# Side-chain swaps in a minibinder against a bacterial protein kinase domain-containing protein

The target is a bacterial protein kinase domain-containing protein.

Target sequence: MRTIEALNRGNWANPDVLLVECSDGRRVVVKDYKPRSALVRWTYGRFITRREARAYRLLEGSPAVPTLLGEVDALALVIEYRPGTRMSRDLAGKLPATFMGELRNAVSSMHARGVIHLDLRHRSNVLADASGHPVLIDFASAVFFKPSGIWFRWLGPSLAKVDWGAVRKWEVRVAPATAKPGSSS

Starting binder sequence: MTREEMRERIELLIEILAEFVEYIPAFKPYYDEFVEAFRAGDEEKTREALRKAREFALGYEGGDEAEAVANFKTILMLVEKVGERMAEN

Predicted complex (target, then binder):
Amino acid sequence: MRTIEALNRGNWANPDVLLVECSDGRRVVVKDYKPRSALVRWTYGRFITRREARAYRLLEGSPAVPTLLGEVDALALVIEYRPGTRMSRDLAGKLPATFMGELRNAVSSMHARGVIHLDLRHRSNVLADASGHPVLIDFASAVFFKPSGIWFRWLGPSLAKVDWGAVRKWEVRVAPATAKPGSSS
Amino acid sequence: MTREEMRERIELLIEILAEFVEYIPAFKPYYDEFVEAFRAGDEEKTREALRKAREFALGYEGGDEAEAVANFKTILMLVEKVGERMAEN
């Protein structure tokens, strides 16, 4: 294995995020808290790592979500590399007509599995892959609910509103014809 | 993303955190200090209030409320992340 690129160098609360090439030529993303101080490593890093891994396990099989390939230890995850273009106005008019529908389906499926992302407004967390499909990444901020639980009934809709607000933001910016209800009538 | 958009996002998270504080009263003093500083526009006091809340939350054992405490910790960390993005702009 060799590191191709540091996608992000960590700070007191964030992991190193590395693009790594395996000996078989595959590319993976490694999120690694091990370079941190022992205090950060065993309190904050362990907490985030476990929750992010939980999100990937709950979302396993979603076409929009990278596969969790391994939990190297309590402080490091290996995740499928999904190449893609981060959300931006530069994508306006360049995405397939199906893109926003697929994004909405991915978010709805995620919520049905008890996962709410909370950080989809950040352009780096929603990608368009080369085939024009959405990819959701970085579940470090995700929260969890049992779908039939009391917490989901009371707080789930409010938290889900955060993710749906992000989807509306991106629809306006990259697919304006679908975002204007009056224009479609 | 503009600073105004990020502030609106933090206001939405503040509303959500208020619901968690009702179930976990130990967080209320930290929540109140953060919200007061944030709405006053005092960036230094806001940063300090969030640091205090984070340090308290890291040491807090949730017991029967463990999932709610974990979700609260995660949302608080997201507020810090958004605040850092605001400061960079």
């Amino acid at each position: 294995m060799r590191t191709i690129e540091a996608l992000n160098r960590g700070n007191w609360a964030n992991p190193d995020v590395l693009l790594v090439e395996c000996s078989d030529g595959r590319r993976v993303v490694v999120k690694d808290y091990k370079p941190r101080s022992a205090l950060v490593r065993w309190t904050y890093g362990r907490f985030i790592t476990r929750r992010e891994a939980r999100a990937y396990r709950l979302l396993e099989g979603s076409p929009a979500v990278p596969t969790l390939l391994g939990e190297v230890d309590a402080l490091a995850l290996v995740i499928e590399y999904r190449p893609g273009t981060r959300m931006s106005r530069d994508l306006a008019g360049k995405l397939p007509a199906t893109f926003m529908g697929e994004l909405r389906n991915a978010v709805s499926s995620m919520h049905a599995r008890g996962v709410i992302h909370l950080d989809l407004r950040h352009r780096s967390n929603v990608l368009a892959d080369a085939s024009g499909h959405p990819v959701l990444i970085d579940f470090a901020s995700a929260v969890f609910f049992k779908p039939s639980g009391i917490w989901f009934r009371w707080l789930g809709p409010s938290l889900a509103k955060v993710d749906w607000g992000a989807v509306r933001k991106w629809e306006v910016r990259v697919a304006p014809a679908t975002a204007k209800p009056g224009s479609s009538s | 993303m503009t600073r105004e958009e990020m502030r609106e996002r933090i206001e939405l998270l503040i509303e959500i955190l208020a619901e968690f504080v009702e179930y976990i009263p130990a967080f209320k003093p930290y929540y109140d200090e953060f919200v007061e500083a944030f709405r006053a526009g005092d960036e230094e006091k806001t940063r300090e209030a969030l640091r205090k809340a984070r340090e308290f939350a890291l040491g807090y054992e949730g017991g029967d409320e463990a999932e709610a405490v974990a979700n609260f910790k995660t949302i608080l960390m997201l507020v810090e992340k958004v605040g850092e993005r605001m400061a960079e702009n």

All structures and binding changes described here are computational predictions, not experimental observations.

Mutant 1. L78K puts a charge on binder helix 4, where Leu78 rests against target Leu118, Asp119 and Ser141. The mutant is predicted to bind more weakly than the starting design and is dropped. Lys78 forms a salt bridge with Asp119, but the leucine's packing and binder Lys81's bridge to that aspartate disappear, apparently a poor trade.

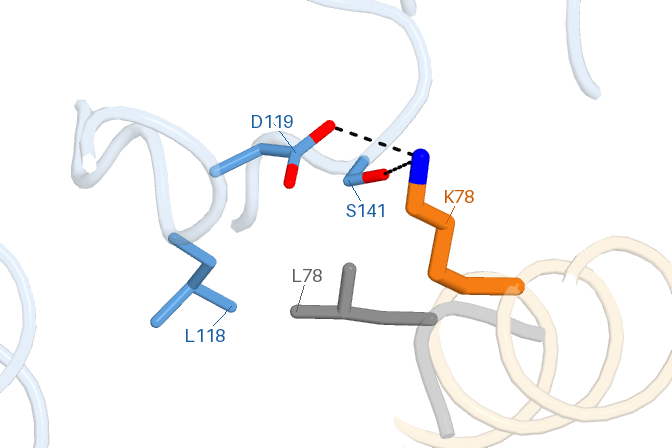
L78K, with the old side chain in gray, the new one in orange, and target Leu118, Asp119 and Ser141 in blue. Each close-up shows one of several predicted models, with close polar atoms joined by dashes; the discussion ignores those that don't recur across predictions.

Mutant 2. L58E+R85Y replaces Leu58, which touches target Tyr44, and Arg85, which pairs with target Asp119 and lies against His122. Predicted affinity falls, and neither swap is kept. Neither new residue makes a lasting contact, and binder Lys81 loses its hydrogen bond to target Ser141. Either swap could be responsible.

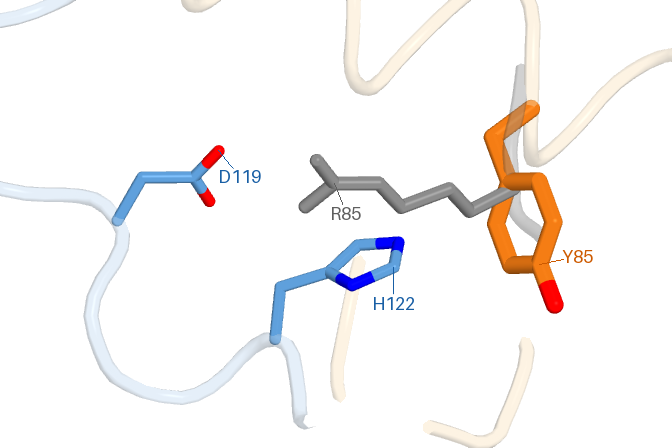
R85Y beside target Asp119 and His122.

Mutant 3. I16V+K73R shortens Ile16, which meets target Ser158 and Leu159 from helix 1, and exchanges Lys73, which lies on target Phe47. Predicted binding is essentially unchanged, so the starting design stays. Val16 retains only Leu159, while Arg73 keeps Phe47 and hydrogen-bonds to the target Thr43 backbone. Small gains and losses may cancel.

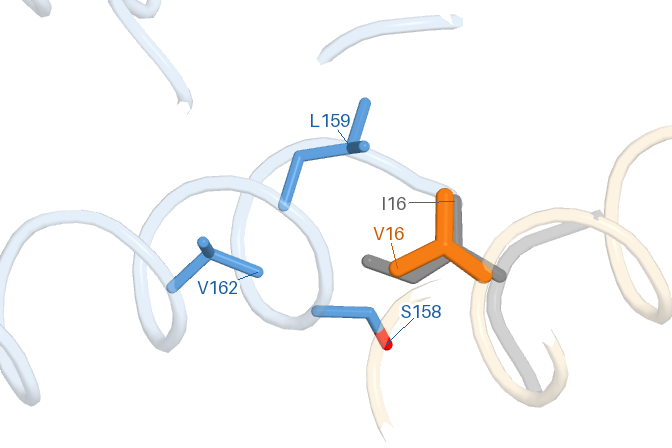
I16V with target Ser158, Leu159 and Val162.

Mutant 4. A70Q+E80D alters helix 4 at Ala70, which sits against target Phe47, and Glu80, which grazes target Trp12. The pair is inferior by the score and is discarded. Gln70 keeps Phe47 and hydrogen-bonds to target Arg51, but Asp80 has no stable partner and helix 1 loses some packing. A larger residue at 70 may disturb the fit, although its effect is not isolated.

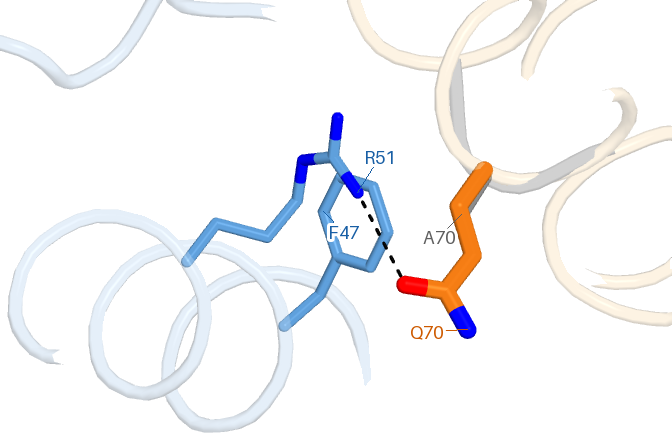
A70Q near target Phe47 and Arg51.

Mutant 5. R9M+E67W changes two charged residues. Arg9 on helix 1 pairs with target Asp119, hydrogen-bonds to the Leu118 backbone and touches Arg121; Glu67 on helix 4 pairs with target Arg51 and Arg54. By the model, this mutant is far less likely to bind, and it is rejected. It cannot be placed reliably on the target, so lost salt bridges and tryptophan's bulk are only possible causes.

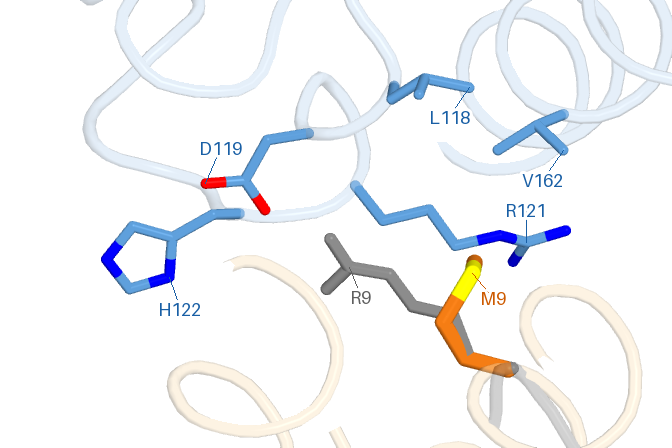
R9M laid onto the earlier design's pose, with target Leu118, Asp119 and Arg121.

Mutant 6. R54K preserves the charge of binder Arg54, which touches target Trp12 from helix 3. Predicted affinity holds level, and the swap is not adopted. Lys54 lies against target Tyr44 instead, suggesting an even exchange of aromatic neighbours.

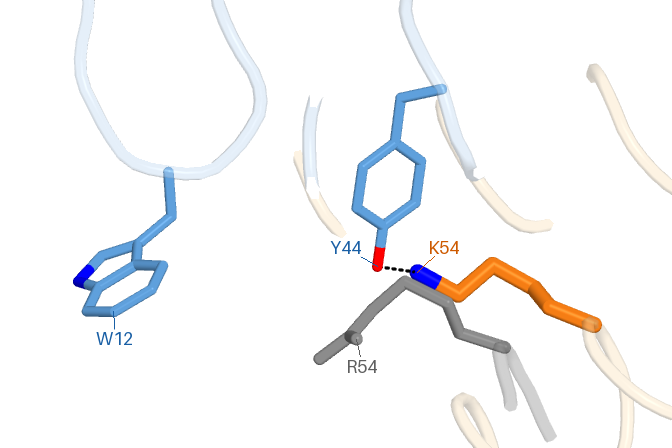
R54K with target Trp12 and Tyr44.

Mutant 7. E19L+E80F substitutes hydrophobic residues for Glu19, which contacts target Leu155, and Glu80, at the edge of target Trp12. The combination is predicted to diminish binding and is set aside. Leu19 still meets Leu155, and Phe80 finds no steady partner. The added nonpolar surface perhaps goes unburied, but the contacts offer no clear explanation.

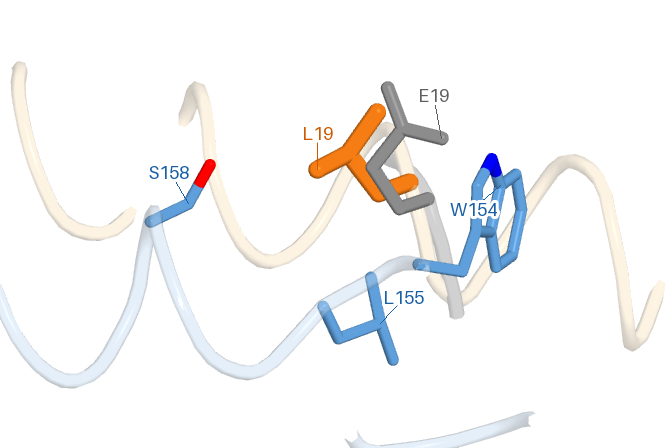
E19L beside target Trp154, Leu155 and Ser158.

Mutant 8. N71H+L78M changes the middle of helix 4. Asn71 hydrogen-bonds to target Arg51 and the Phe144 backbone and touches Val143, while Leu78 fits against target Leu118, Asp119 and Ser141. Predicted affinity falls sharply, and both swaps are dropped. No dependable binding arrangement emerges. Histidine may fail to reproduce the amide's hydrogen bonds, though Met78 could also contribute.

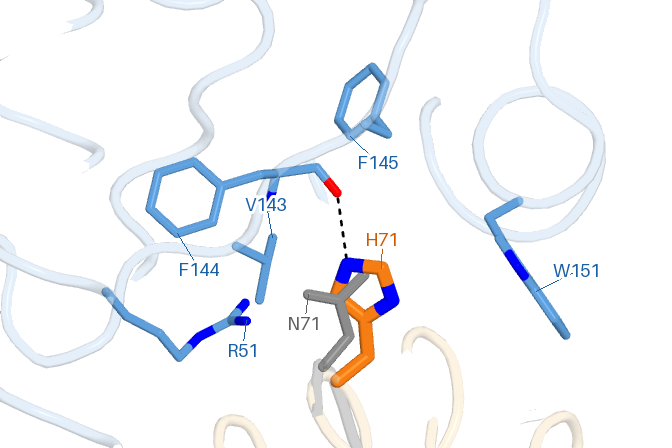
N71H among target Arg51, Val143 and Phe144.

Mutant 9. A70K places a long, charged side chain where Ala70 meets target Phe47. The mutant is predicted to bind more weakly, so alanine stays. Lys70 still touches Phe47, leaving the decline unexplained by contacts. Together with mutant 4, it suggests limited room here, and nearby target Arg51 may also repel lysine.

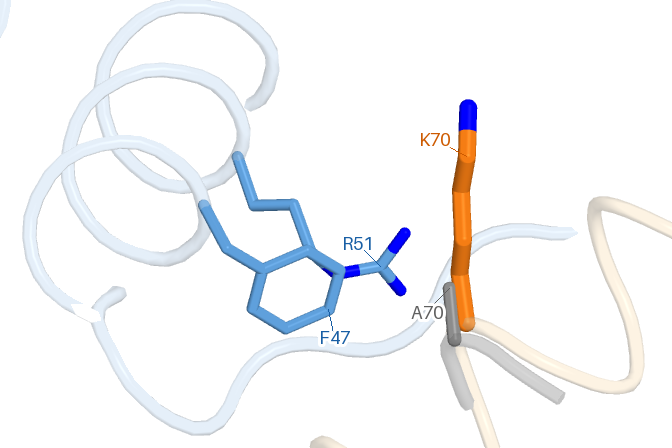
A70K with target Phe47 and Arg51.

Mutant 10. K81F removes the helix 4 amine that pairs with target Asp119 and hydrogen-bonds to Ser141. It is markedly inferior by the score and is not retained. Phe81 touches target Ala13, and the binder shifts, losing the bridge from its Glu5 to target Arg173 and some packing on Arg121 and Phe47. The lysine's polar contacts probably help position this design.

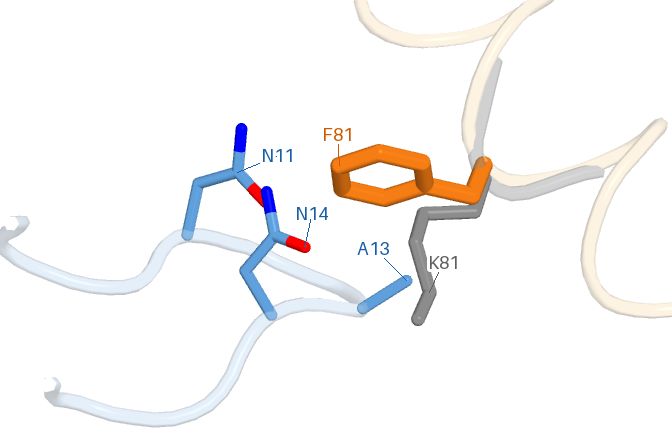
K81F, with the old binder laid onto the new pose, near target Asn11, Ala13 and Asn14.

Mutant 11. K73F introduces a ring on helix 4 where Lys73 lies along target Phe47. Predicted affinity rises, making this the best design so far. Phe73 contacts both Tyr44 and Phe47, and binder Phe20, Tyr23 and Ile24 gain contacts with target Leu159, Leu155 and Trp151, respectively, although some other packing is lost. The aromatic patch likely suits a ring better than a flexible, charged chain.

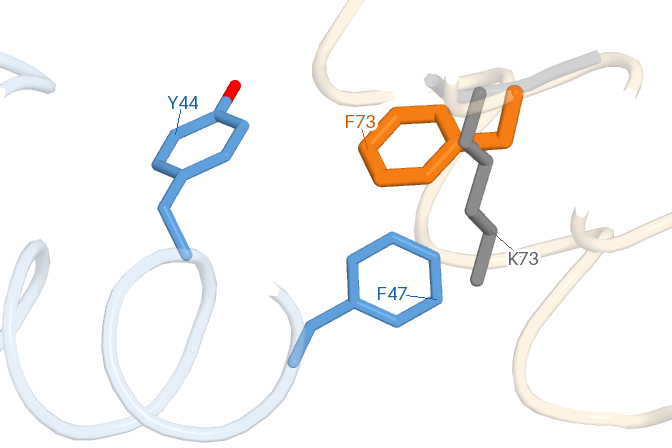
K73F against target Tyr44 and Phe47.

Mutant 12. E67M, made on the K73F design, replaces a glutamate that bridges to target Arg51 and Arg54 and touches Phe144. Predicted binding stays about the same, and Glu67 is kept. Met67 nestles against target Phe144 and Phe145, so hydrophobic packing may compensate for the lost salt bridges.

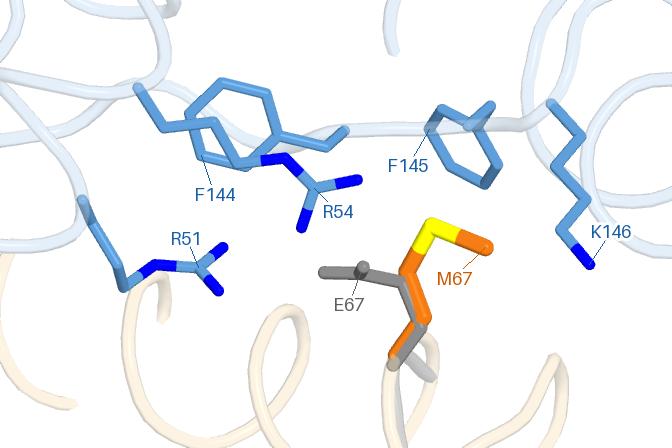
E67M with target Arg51, Arg54, Phe144 and Phe145.

Mutant 13. E19H+I75E replaces Glu19, now hydrogen-bonded to target Ser158, and Ile75, which contacts target Leu118 and Val143 from helix 4. The mutant is predicted to bind much more weakly than the K73F design and is discarded. Its position on the target is uncertain. Burying a carboxylate among nonpolar residues is a plausible cause, but His19 cannot be excluded.

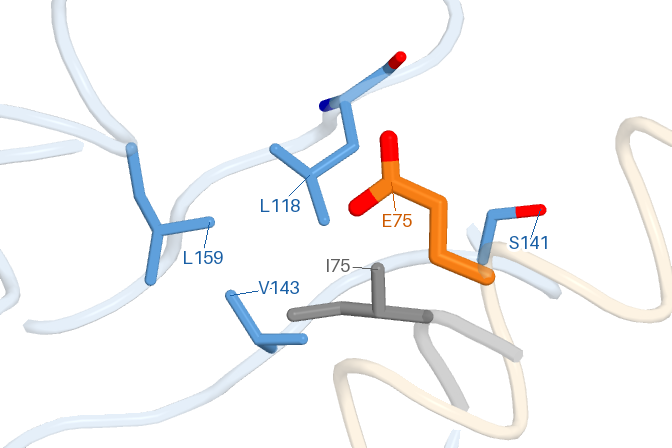
I75E laid onto the earlier design's pose, with target Leu118, Ser141, Val143 and Leu159.

Mutant 14. R54L+D64E changes binder Arg54, now against target Thr43 and Tyr44, and Asp64, which pairs with target Lys146 and meets Trp151 through packing and a backbone hydrogen bond. The pair is predicted to boost binding and joins K73F in the best design so far. Leu54 keeps both neighbours and adds target Phe47, while binder Leu50 reaches target Trp12. Glu64 preserves the Trp151 contacts and touches Lys146 without a salt bridge. Better coverage of the aromatic patch may explain the gain, but neither swap is tested alone.

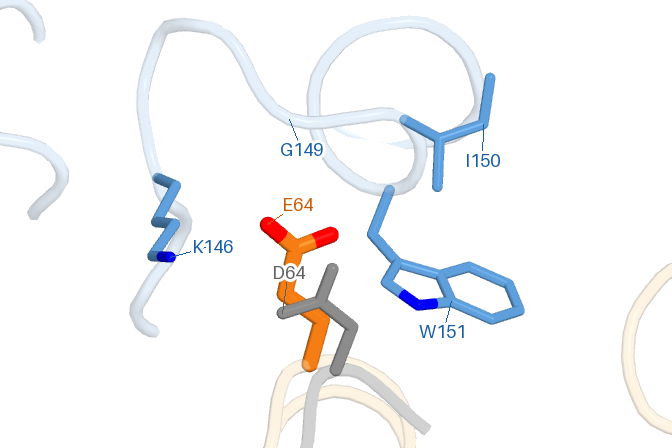
D64E near target Lys146, Gly149, Ile150 and Trp151.

Mutant 15. R9M alone, on this updated design, removes the arginine that engages target Leu118, Asp119 and Arg121. Predicted affinity scarcely moves, and Arg9 is retained. Met9 gives up the polar bonds but lies against target Arg121 and Val162, which may compensate. This points to E67W, or the combination, as the problem in mutant 5, although the background differs.

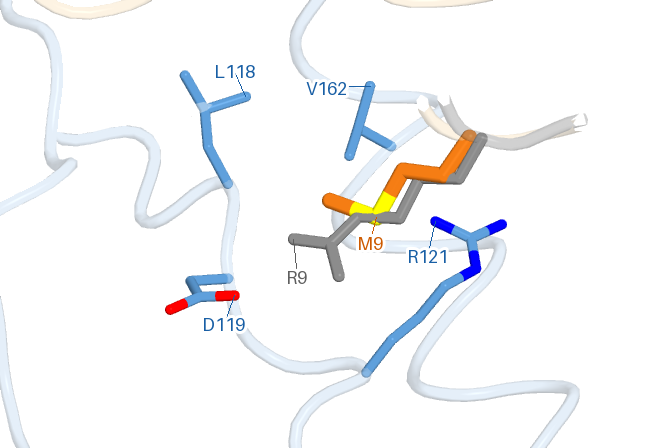
R9M with target Leu118, Asp119, Arg121 and Val162.

The best design overall carries R54L+D64E+K73F and is predicted to bind far more tightly than the starting design, with a confidently modelled interface.

Final binder sequence: MTREEMRERIELLIEILAEFVEYIPAFKPYYDEFVEAFRAGDEEKTREALRKALEFALGYEGGEEAEAVANFFTILMLVEKVGERMAEN

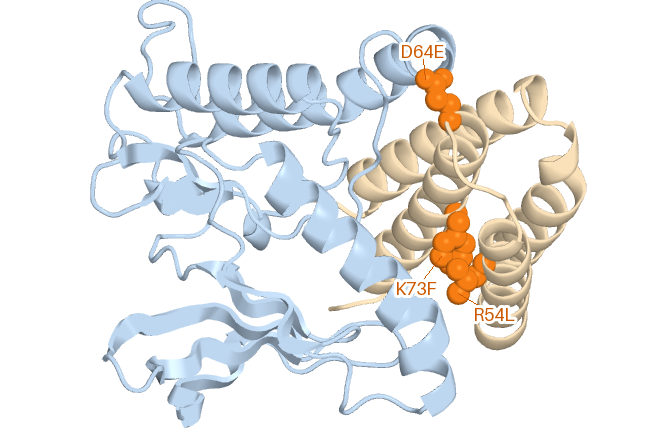
The final complex, with the target pale blue, the binder pale orange and the side chains that differ from the start as orange spheres.

The predictions favor hydrophobic cover over target Tyr44 and Phe47, supplied by binder Phe73 and probably Leu54, with a small residue at 70. Binder Ile75 and Leu78 provide nonpolar packing around target Leu118, while binder Ile16, Phe20, Tyr23 and Ile24 cover the helical target surface from Trp151 to Leu159.

Among polar contacts, the predictions favor keeping binder Asn71 against target Arg51 and Phe144, and positive charge near target Asp119, as from binder Arg85. Binder Lys81 matters in the starting design, although it makes no steady contact in the final one. Binder positions 9 and 67 each tolerate methionine. The swaps to avoid are lysine at 70 or 78 and phenylalanine at 81, and, on weaker evidence from paired swaps, an acid at 75, histidine at 71 and tryptophan at 67.